The target is a cupin type-2 domain-containing protein from the Parcubacteria group: MYQRGFYRTMDKDQIFAEIKKEGFSPMYFSVPAGFEYPTHSHETRKLLVFLDGTMTVKVGDETFHCGPRDRILIPGNIHHSAIVGNNGCNFFWSEKI

The starting design is an 86-residue minibinder: GKSKKEEIFLELLSDRSNEKIREHQMKIISIFQEAMKKGKNLKKPLIKEAEKVEDERFKILRKLFEKMSEEEIKEKMNEIIREELV

Predicted complex (target, then binder):
């Protein structure tokens, strides 16, 4: 689910290509500091791959402090929430059933 | 409950039955967030992206962006983002 430093040896273009090899269709998002995603769930799996800044993600009872080059795959149909860190967050976003 | 405008936005931006349409939905969200971060004009780039898609939902979305104030657009788009992104 969460893998710290998964892409630590790659630049942004290499990360994008690697996400595609994993079977996802990544899109880039840039979200401002302090933005909050209240607790919810959805059928889709969400793959977040972090480039700059930070995001704290809670999945069920577990909390992950995500930062650059980290990877988190949020399973479908599990309650989760998130808050963007003080310097904002830039990431690749993907979803799959 | 949600207002009638919120129901329309949610319906227009959360339908995942067509992958090409979904790609454009997510592009609209990305354009909104970038404009908000940079403090730039919100309406022109959103309308331009909605125009790229020959689909009835995107025709409606374009007209909504044209008619709504920037404050209304900010409110509705942030509600969609909270439900669709992450």
């Amino acid at each position: 689910m969460y893998q710290r430093g998964f892409y630590r040896t790659m630049d942004k273009d290499q990360i994008f290509a690697e996400i595609k090899k994993e079977g996802f269709s990544p899109m880039y998002f840039s979200v401002p500091a302090g933005f909050e995603y209240p607790t919810h769930s959805h059928e889709t799996r969400k793959l977040l791959v972090f480039l700059d800044g930070t995001m704290t993600v809670k999945v069920g009872d577990e909390t992950f402090h995500c930062g650059p080059r980290d990877r988190i795959l949020i399973p479908g149909n599990i309650h989760h929430s998130a808050i963007v860190g003080n310097n904002g967050c830039n990431f690749f976003w993907s979803e799959k059933i | 409950g949600k207002s009638k405008k919120e129901e329309i936005f949610l319906e227009l931006l959360s339908d995942r039955s067509n992958e090409k349409i979904r790609e454009h939905q997510m592009k609209i969200i990305s354009i909104f967030q970038e404009a908000m971060k940079k403090g730039k004009n919100l309406k022109k780039p959103l309308i331009k992206e909605a125009e790229k898609v020959e689909d009835e939902r995107f025709k409606i979305l374009r007209k909504l962006f044209e008619k709504m104030s920037e404050e209304e657009i900010k409110e509705k788009m942030n509600e969609i983002i909270r439900e669709e992104l992450v």

The site on the target consists mostly of strands, with aromatic residues such as Phe29, Phe35, Tyr37 and Trp93 near the charged Lys46 and Glu95. Loops add Pro38, His40, His42 and Thr44. All structures and outcomes here are computed predictions, untested by experiment.

In round 1, the binder's Lys37, in helix 2, touches the target's Ser30 and hydrogen-bonds to it and to Asn90. Do the predictions support adopting leucine in place of Lys37?

Result: No, it seems to undermine binding, and no reliable pose emerges. Leucine's side chain cannot form hydrogen bonds, which probably suits these polar partners poorly.

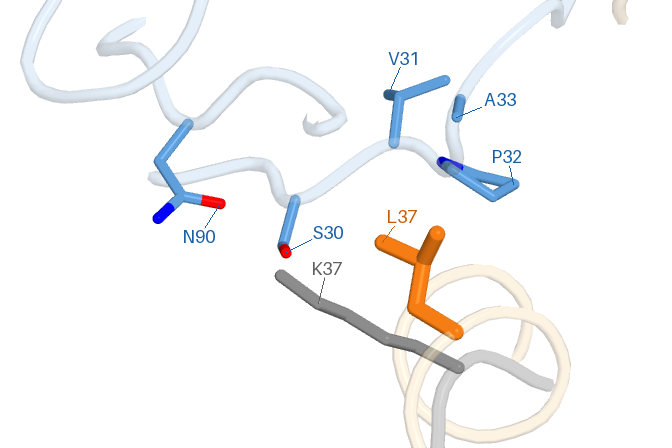
Leucine in place of Lys37, overlaid on the earlier pose near the target's Ser30 and Asn90, with the old side chain gray, the new one orange and target residues blue. Only one of the repeated predictions is pictured each time, with dashes for its possible hydrogen bonds; the text goes by what most predictions agree on, which may be fewer bonds.

In round 2, the binder's Gln33 rests against the target's Val31. Can glutamate in place of Gln33 be expected to benefit binding?

Result: No, it is predicted to be detrimental, and the binder's placement becomes uncertain. The shape is similar, so the likely cost is a charge beside a nonpolar residue.

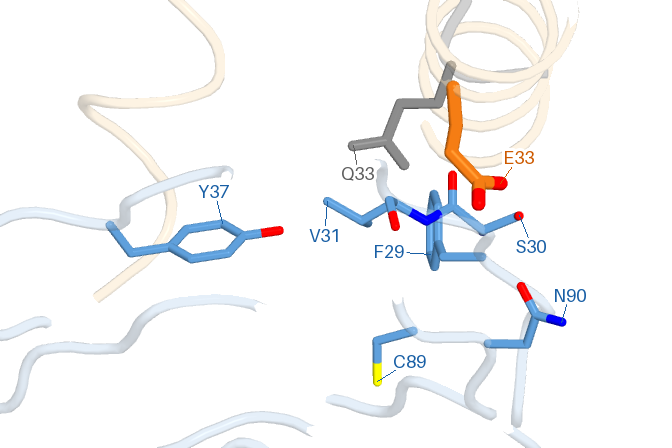
Glutamate in place of Gln33, overlaid on the earlier pose near the target's Val31 and Tyr37.

In round 3, the binder's Ser30 touches the target's Phe29 and hydrogen-bonds to the backbone of Tyr28. With glutamine in place of Ser30, what predicted outcome would you anticipate?

Result: An improvement in modelled binding, making this the current lead. Glutamine keeps both contacts and also reaches the target's Met27. That extra reach may outweigh losses elsewhere: the binder's Lys37 gives up its two hydrogen bonds, and its Leu85 leaves the target's Tyr37.

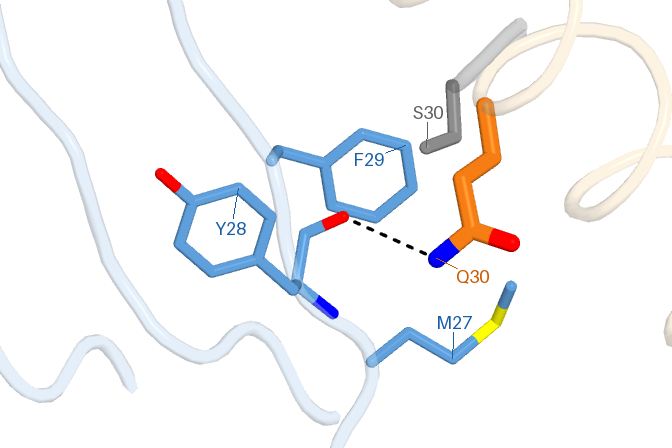
Glutamine in place of Ser30, beside the target's Met27, Tyr28 and Phe29.

In round 4, the binder's Ile81, in helix 5, packs against the target's Phe35. Is predicted binding lower or higher with tyrosine in place of Ile81?

Result: Much lower, with no dependable pose. The large ring may not fit the available space.

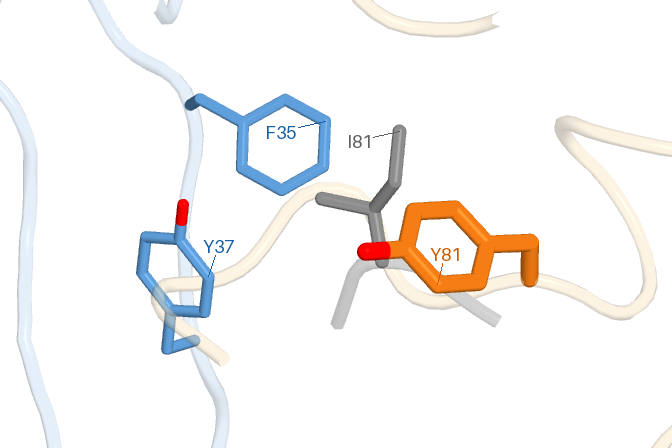
Tyrosine in place of Ile81, overlaid on the earlier pose near the target's Phe35 and Tyr37.

In round 5, the binder's Arg22 forms a salt bridge with the target's Glu95 while lying near the like-charged Lys46. Is the binder predicted to bind better with leucine in place of Arg22?

Result: No, far worse, and the complex is poorly defined. Losing the salt bridge presumably costs more than relieving the repulsion gains.

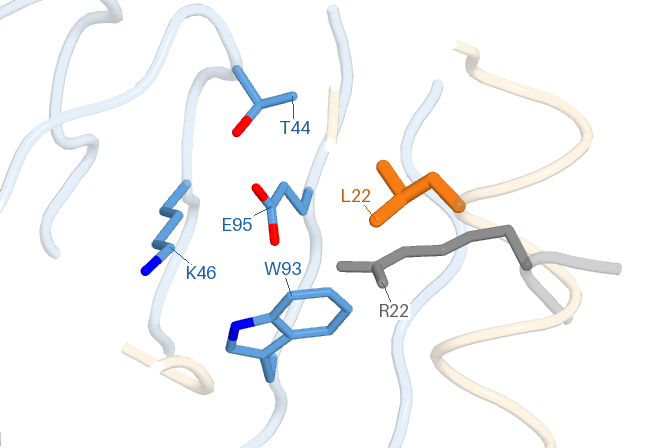
Leucine in place of Arg22, near the target's Lys46 and Glu95.

In round 6, the binder's Leu85 lies against the target's Phe29 and Trp93, with a backbone hydrogen bond to the latter. With alanine in place of Leu85, predicted binding matches the current lead's: true or false?

Result: False; the variant is predicted to bind far worse and finds no clear position. A methyl group probably leaves the space between these rings unfilled.

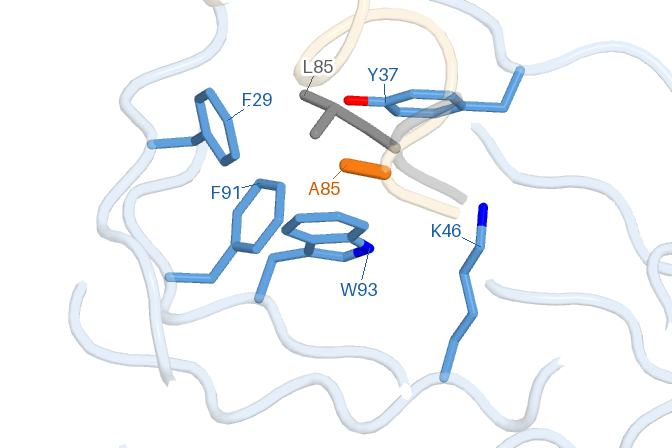
Alanine in place of Leu85, near the target's Phe29, Tyr37 and Trp93.

In round 7, the binder's loop residue Arg16 touches the target's Thr44, pairs with Glu95 and sits near Lys46. Should phenylalanine in place of Arg16 be adopted, going by the predictions?

Result: No, it seems to undermine binding severely, leaving the pose in doubt. A rigid, oily ring may suit this polar patch less than a flexible, charged chain.

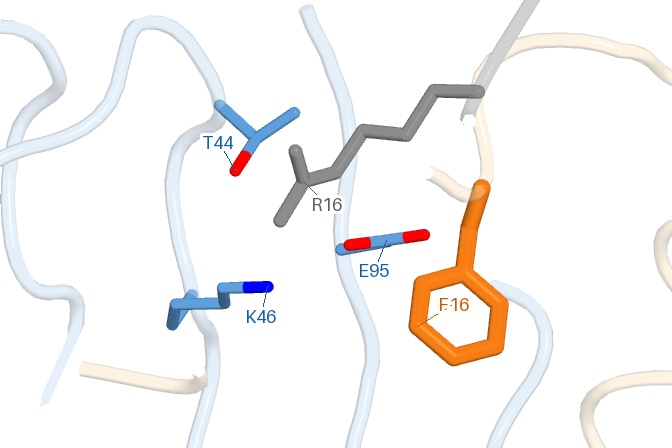
Phenylalanine in place of Arg16, overlaid on the earlier pose near the target's Thr44, Lys46 and Glu95.

In round 8, the binder's terminal Val86 contacts the target's Tyr37 and Leu48, and its backbone hydrogen-bonds to His40, His42 and His80. Can histidine in place of Val86 be regarded as a predicted benefit?

Result: No, it appears highly detrimental, and no convincing complex forms in the model. The larger, polar ring may crowd the pocket and displace those backbone bonds.

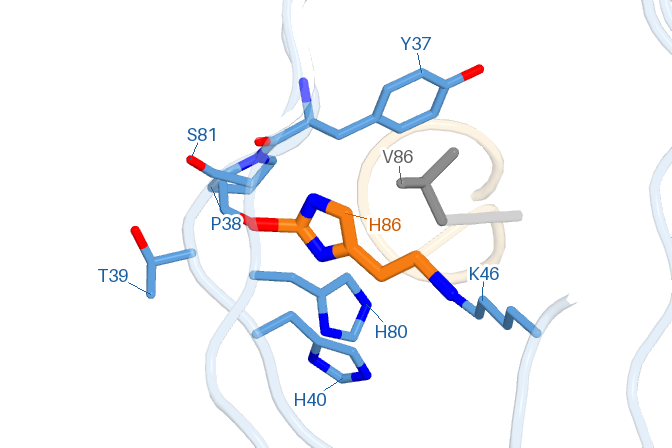
Histidine in place of Val86, near the target's Tyr37, His40 and His80.

Round 9 returns to the binder's Ile81, which contacts the target's Phe35. What would you expect the prediction to be for phenylalanine in place of Ile81?

Result: A steep decline in modelled binding, without a trustworthy pose. Phenylalanine lacks tyrosine's hydroxyl, so ring bulk is the likelier problem in both.

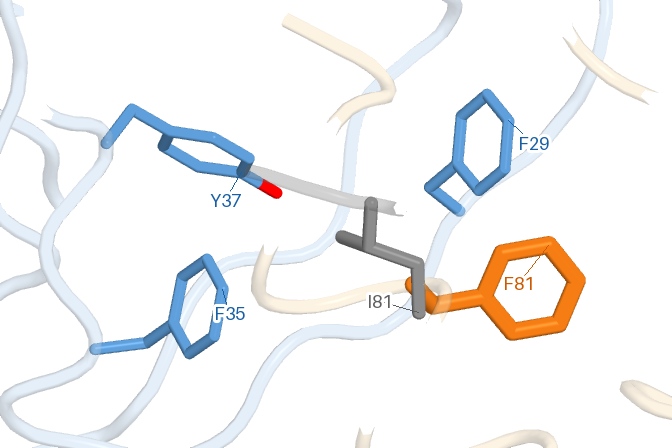
Phenylalanine in place of Ile81, near the target's Phe29, Phe35 and Tyr37.

In round 10, the binder's Arg82 lies along the target's Phe35 and Pro38. Is computed binding lower or higher with histidine in place of Arg82?

Result: Far lower, and the binder's position is unresolved. Histidine may be too short and stiff to cover both rings.

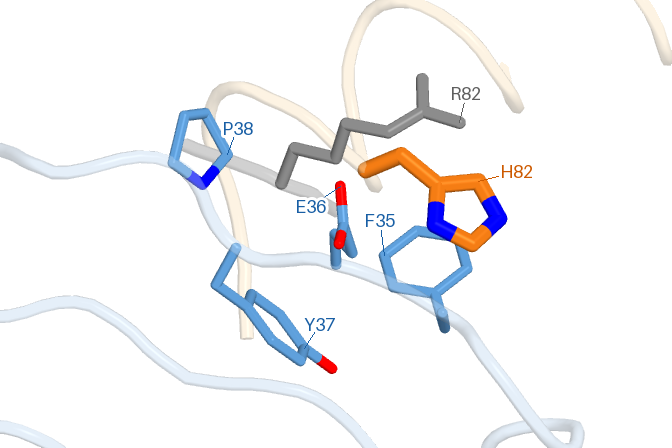
Histidine in place of Arg82, overlaid on the earlier pose near the target's Phe35 and Pro38.

Round 11 again concerns the binder's Ile81, against the target's Phe35. Does the binder bind better in the model with valine in place of Ile81?

Result: Yes, far better in the prediction, and this becomes the current lead, retaining Gln30. Valine still touches the target's Phe35. The binder's Gln33 now contacts the target's Val31 and hydrogen-bonds to Tyr37, while the binder's Lys37 regains its bond to the target's Ser30. Two contacts go: binder Met26 with target Phe29, and binder Val86 with target His40. Removing one carbon may let the helices settle more favorably.

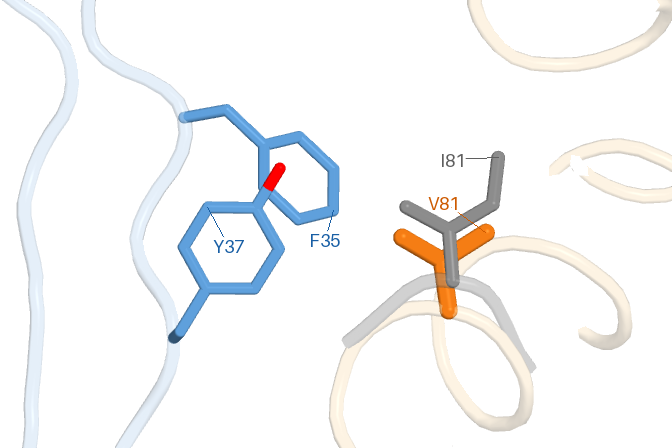
Valine in place of Ile81, beside the target's Phe35 and Tyr37.

In round 12, the binder's Glu66, in helix 4, has no lasting contact with the target. With lysine in place of Glu66, predicted binding is about equal to the current lead's: true or false?

Result: False; the variant is predicted to bind worse. Lysine also stays clear of the target. The binder's Gln33 and Leu85 lose the target's Tyr37, while its Met26 and Leu85 gain Phe29 and Phe91 respectively. The contacts do not explain how this distant change acts.

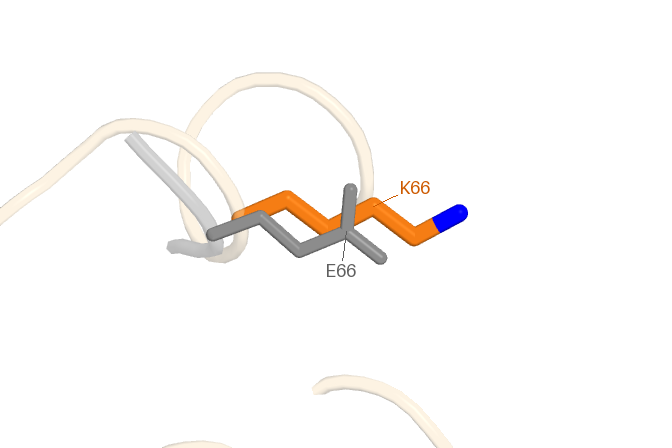
Lysine in place of Glu66, with no target residue close enough to draw.

In round 13, the binder's Val81 sits against the target's Phe35. Do the predictions recommend leucine in place of Val81?

Result: No, it seems to undermine binding greatly. Leucine still reaches the target's Phe35, and the binder's Met26 regains Phe29, but the binder's Arg16, Gln33 and Lys37 lose the target's Thr44, Tyr37 and Val31 respectively. Together, the variants here suggest room for only a compact side chain.

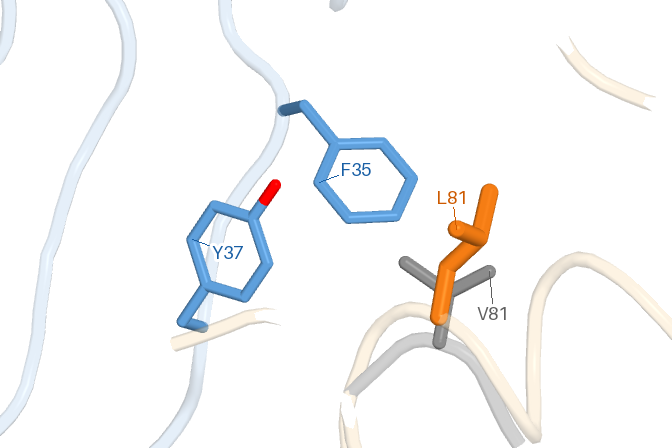
Leucine in place of Val81, beside the target's Phe35 and Tyr37.

In round 14, the binder's Asn78 also touches the target's Phe35. Can leucine in place of Asn78 be expected to help binding?

Result: No, it is predicted to be detrimental. Leucine keeps that contact, and the binder's Val86 recovers its backbone bond to the target's His40, so the contacts leave the decline unexplained.

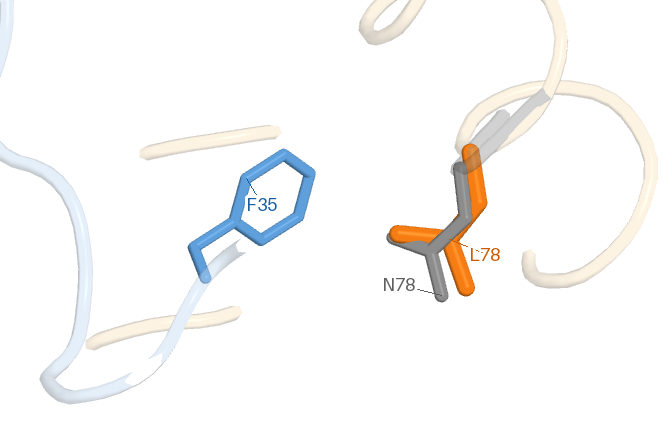
Leucine in place of Asn78, beside the target's Phe35.

In round 15, the binder's His24, in helix 2, makes no consistent target contact. What modelled outcome would you anticipate for lysine in place of His24?

Result: Essentially no change in predicted binding, so the current lead stays. Lysine makes no steady contact either, and probably faces solvent.

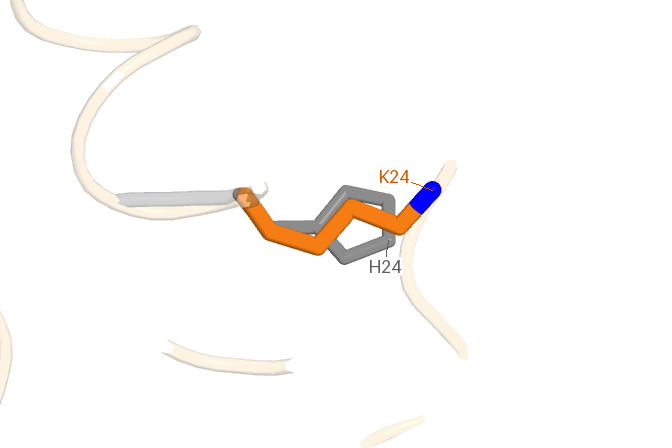
Lysine in place of His24, with no target residue within drawing range.

In round 16, the binder's Glu83 only grazes the target's His40 and His42. Is predicted binding lower or higher with lysine in place of Glu83?

Result: Much lower. Lysine brushes the same histidines, but the binder's Arg16 loses the target's Thr44, its Gln33 loses the bond to Tyr37, and its Arg22 moves away from Lys46. A positive charge may be unwelcome near the histidines, though such faint contacts leave that uncertain.

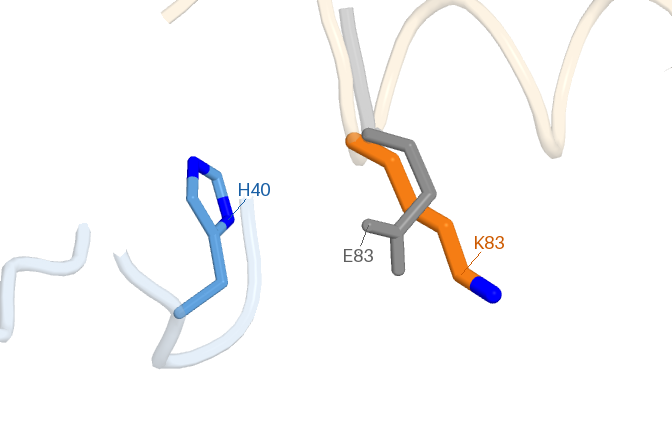
Lysine in place of Glu83, near the target's His40.

In round 17, the binder's Arg16 touches the target's Thr44 and Glu95, forming a salt bridge with the latter. Is binding predicted to be better with lysine in place of Arg16?

Result: No, about the same, and arginine is retained. Lysine keeps the target's Thr44 but loses Glu95, while the binder's Leu85 gains a backbone hydrogen bond to the target's Lys46. This salt bridge thus appears dispensable when the side chain stays flexible and positive.

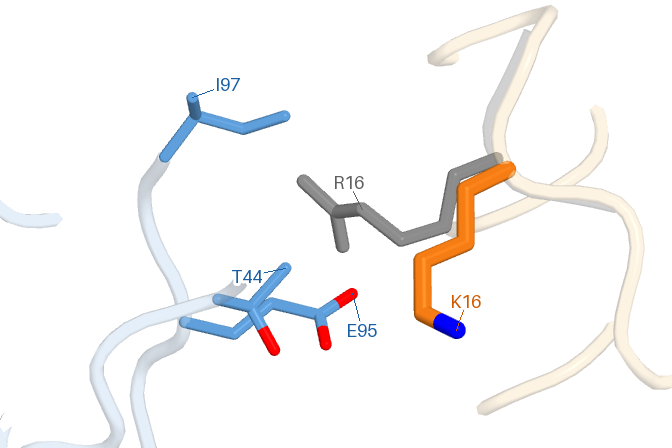
Lysine in place of Arg16, near the target's Thr44 and Glu95.

In round 18, the binder's Glu72, in helix 5, has no regular partner on the target. With glutamine in place of Glu72, predicted binding matches the current lead's: true or false?

Result: True, they are predicted to bind about equally, and the mutation is not kept. Glutamine likewise finds no partner, so this charge seems to matter little.

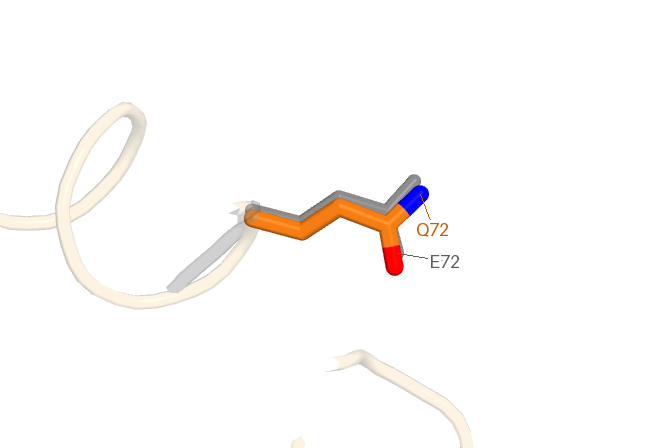
Glutamine in place of Glu72, with no target residue near enough to show.

In round 19, the binder's Leu85 nestles against the target's Phe29, Tyr37 and Trp93, with a backbone hydrogen bond to Trp93. Should isoleucine in place of Leu85 be adopted, judging by the model?

Result: No, it seems to undermine binding sharply. Isoleucine trades the target's Tyr37 for Phe91 and keeps the other contacts. The binder's Gln33 loses the target's Val31 and Tyr37, and the binder's Lys37 also loses Val31. Taken with alanine, this suggests that the pocket needs both leucine's size and its shape.

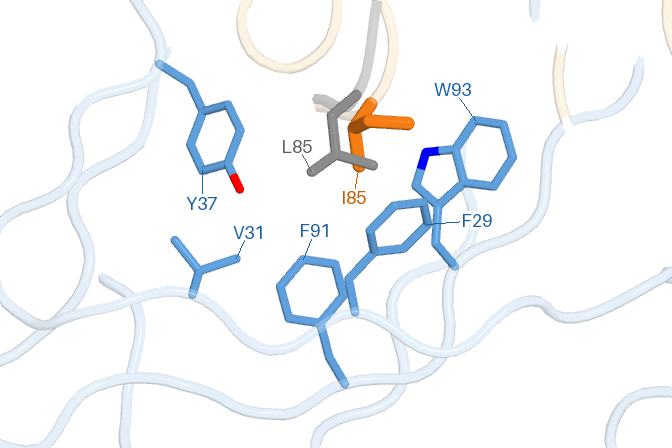
Isoleucine in place of Leu85, among the target's Phe29, Tyr37, Phe91 and Trp93.

The best design overall carries glutamine in place of Ser30 and valine in place of Ile81: GKSKKEEIFLELLSDRSNEKIREHQMKIIQIFQEAMKKGKNLKKPLIKEAEKVEDERFKILRKLFEKMSEEEIKEKMNEIVREELV

It is predicted to bind far better than the starting design, with a confidently modelled interface.

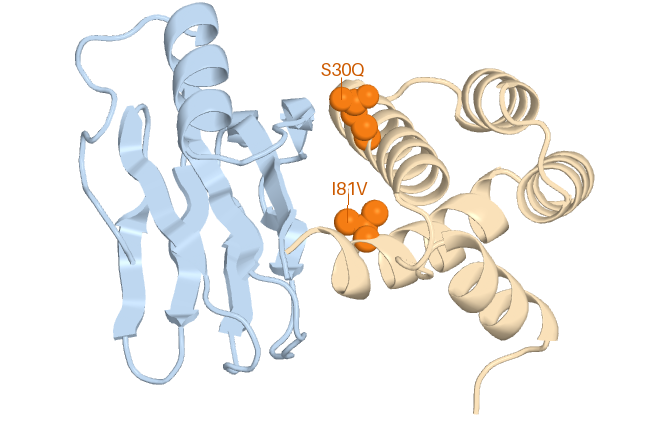
The whole final complex, with the target pale blue, the binder pale orange and the changed side chains as orange spheres.

Against this target, the predictions favor closely fitted side chains along the aromatic surface. On the binder, that means compact Val81 beside the target's Phe35, with Asn78 and the long Arg82 covering the same ring. It also means Leu85 among the target's Phe29, Tyr37 and Trp93, and a small terminal Val86 whose backbone reaches the target's histidines.

In the binder's helix 2, the predictions favor long polar side chains: Gln30 for the backbone of the target's Tyr28, neutral Gln33 for its Val31 and Tyr37, and Lys37 for its Ser30 and Asn90. The binder's Met26 and Ile29 add nonpolar contacts but were not varied. Near the target's Glu95, the preference is for Arg22 on the binder and either arginine or lysine at position 16.

The predictions disfavor bulk at binder positions 81 and 86, a smaller or differently branched residue at 85, histidine at 82, negative charge at 33, and oily replacements at 16, 22, 37 and 78. Binder positions 24 and 72 tolerate the changes tried, but switching to lysine at 66 or 83 lowers predicted binding despite little or no direct contact.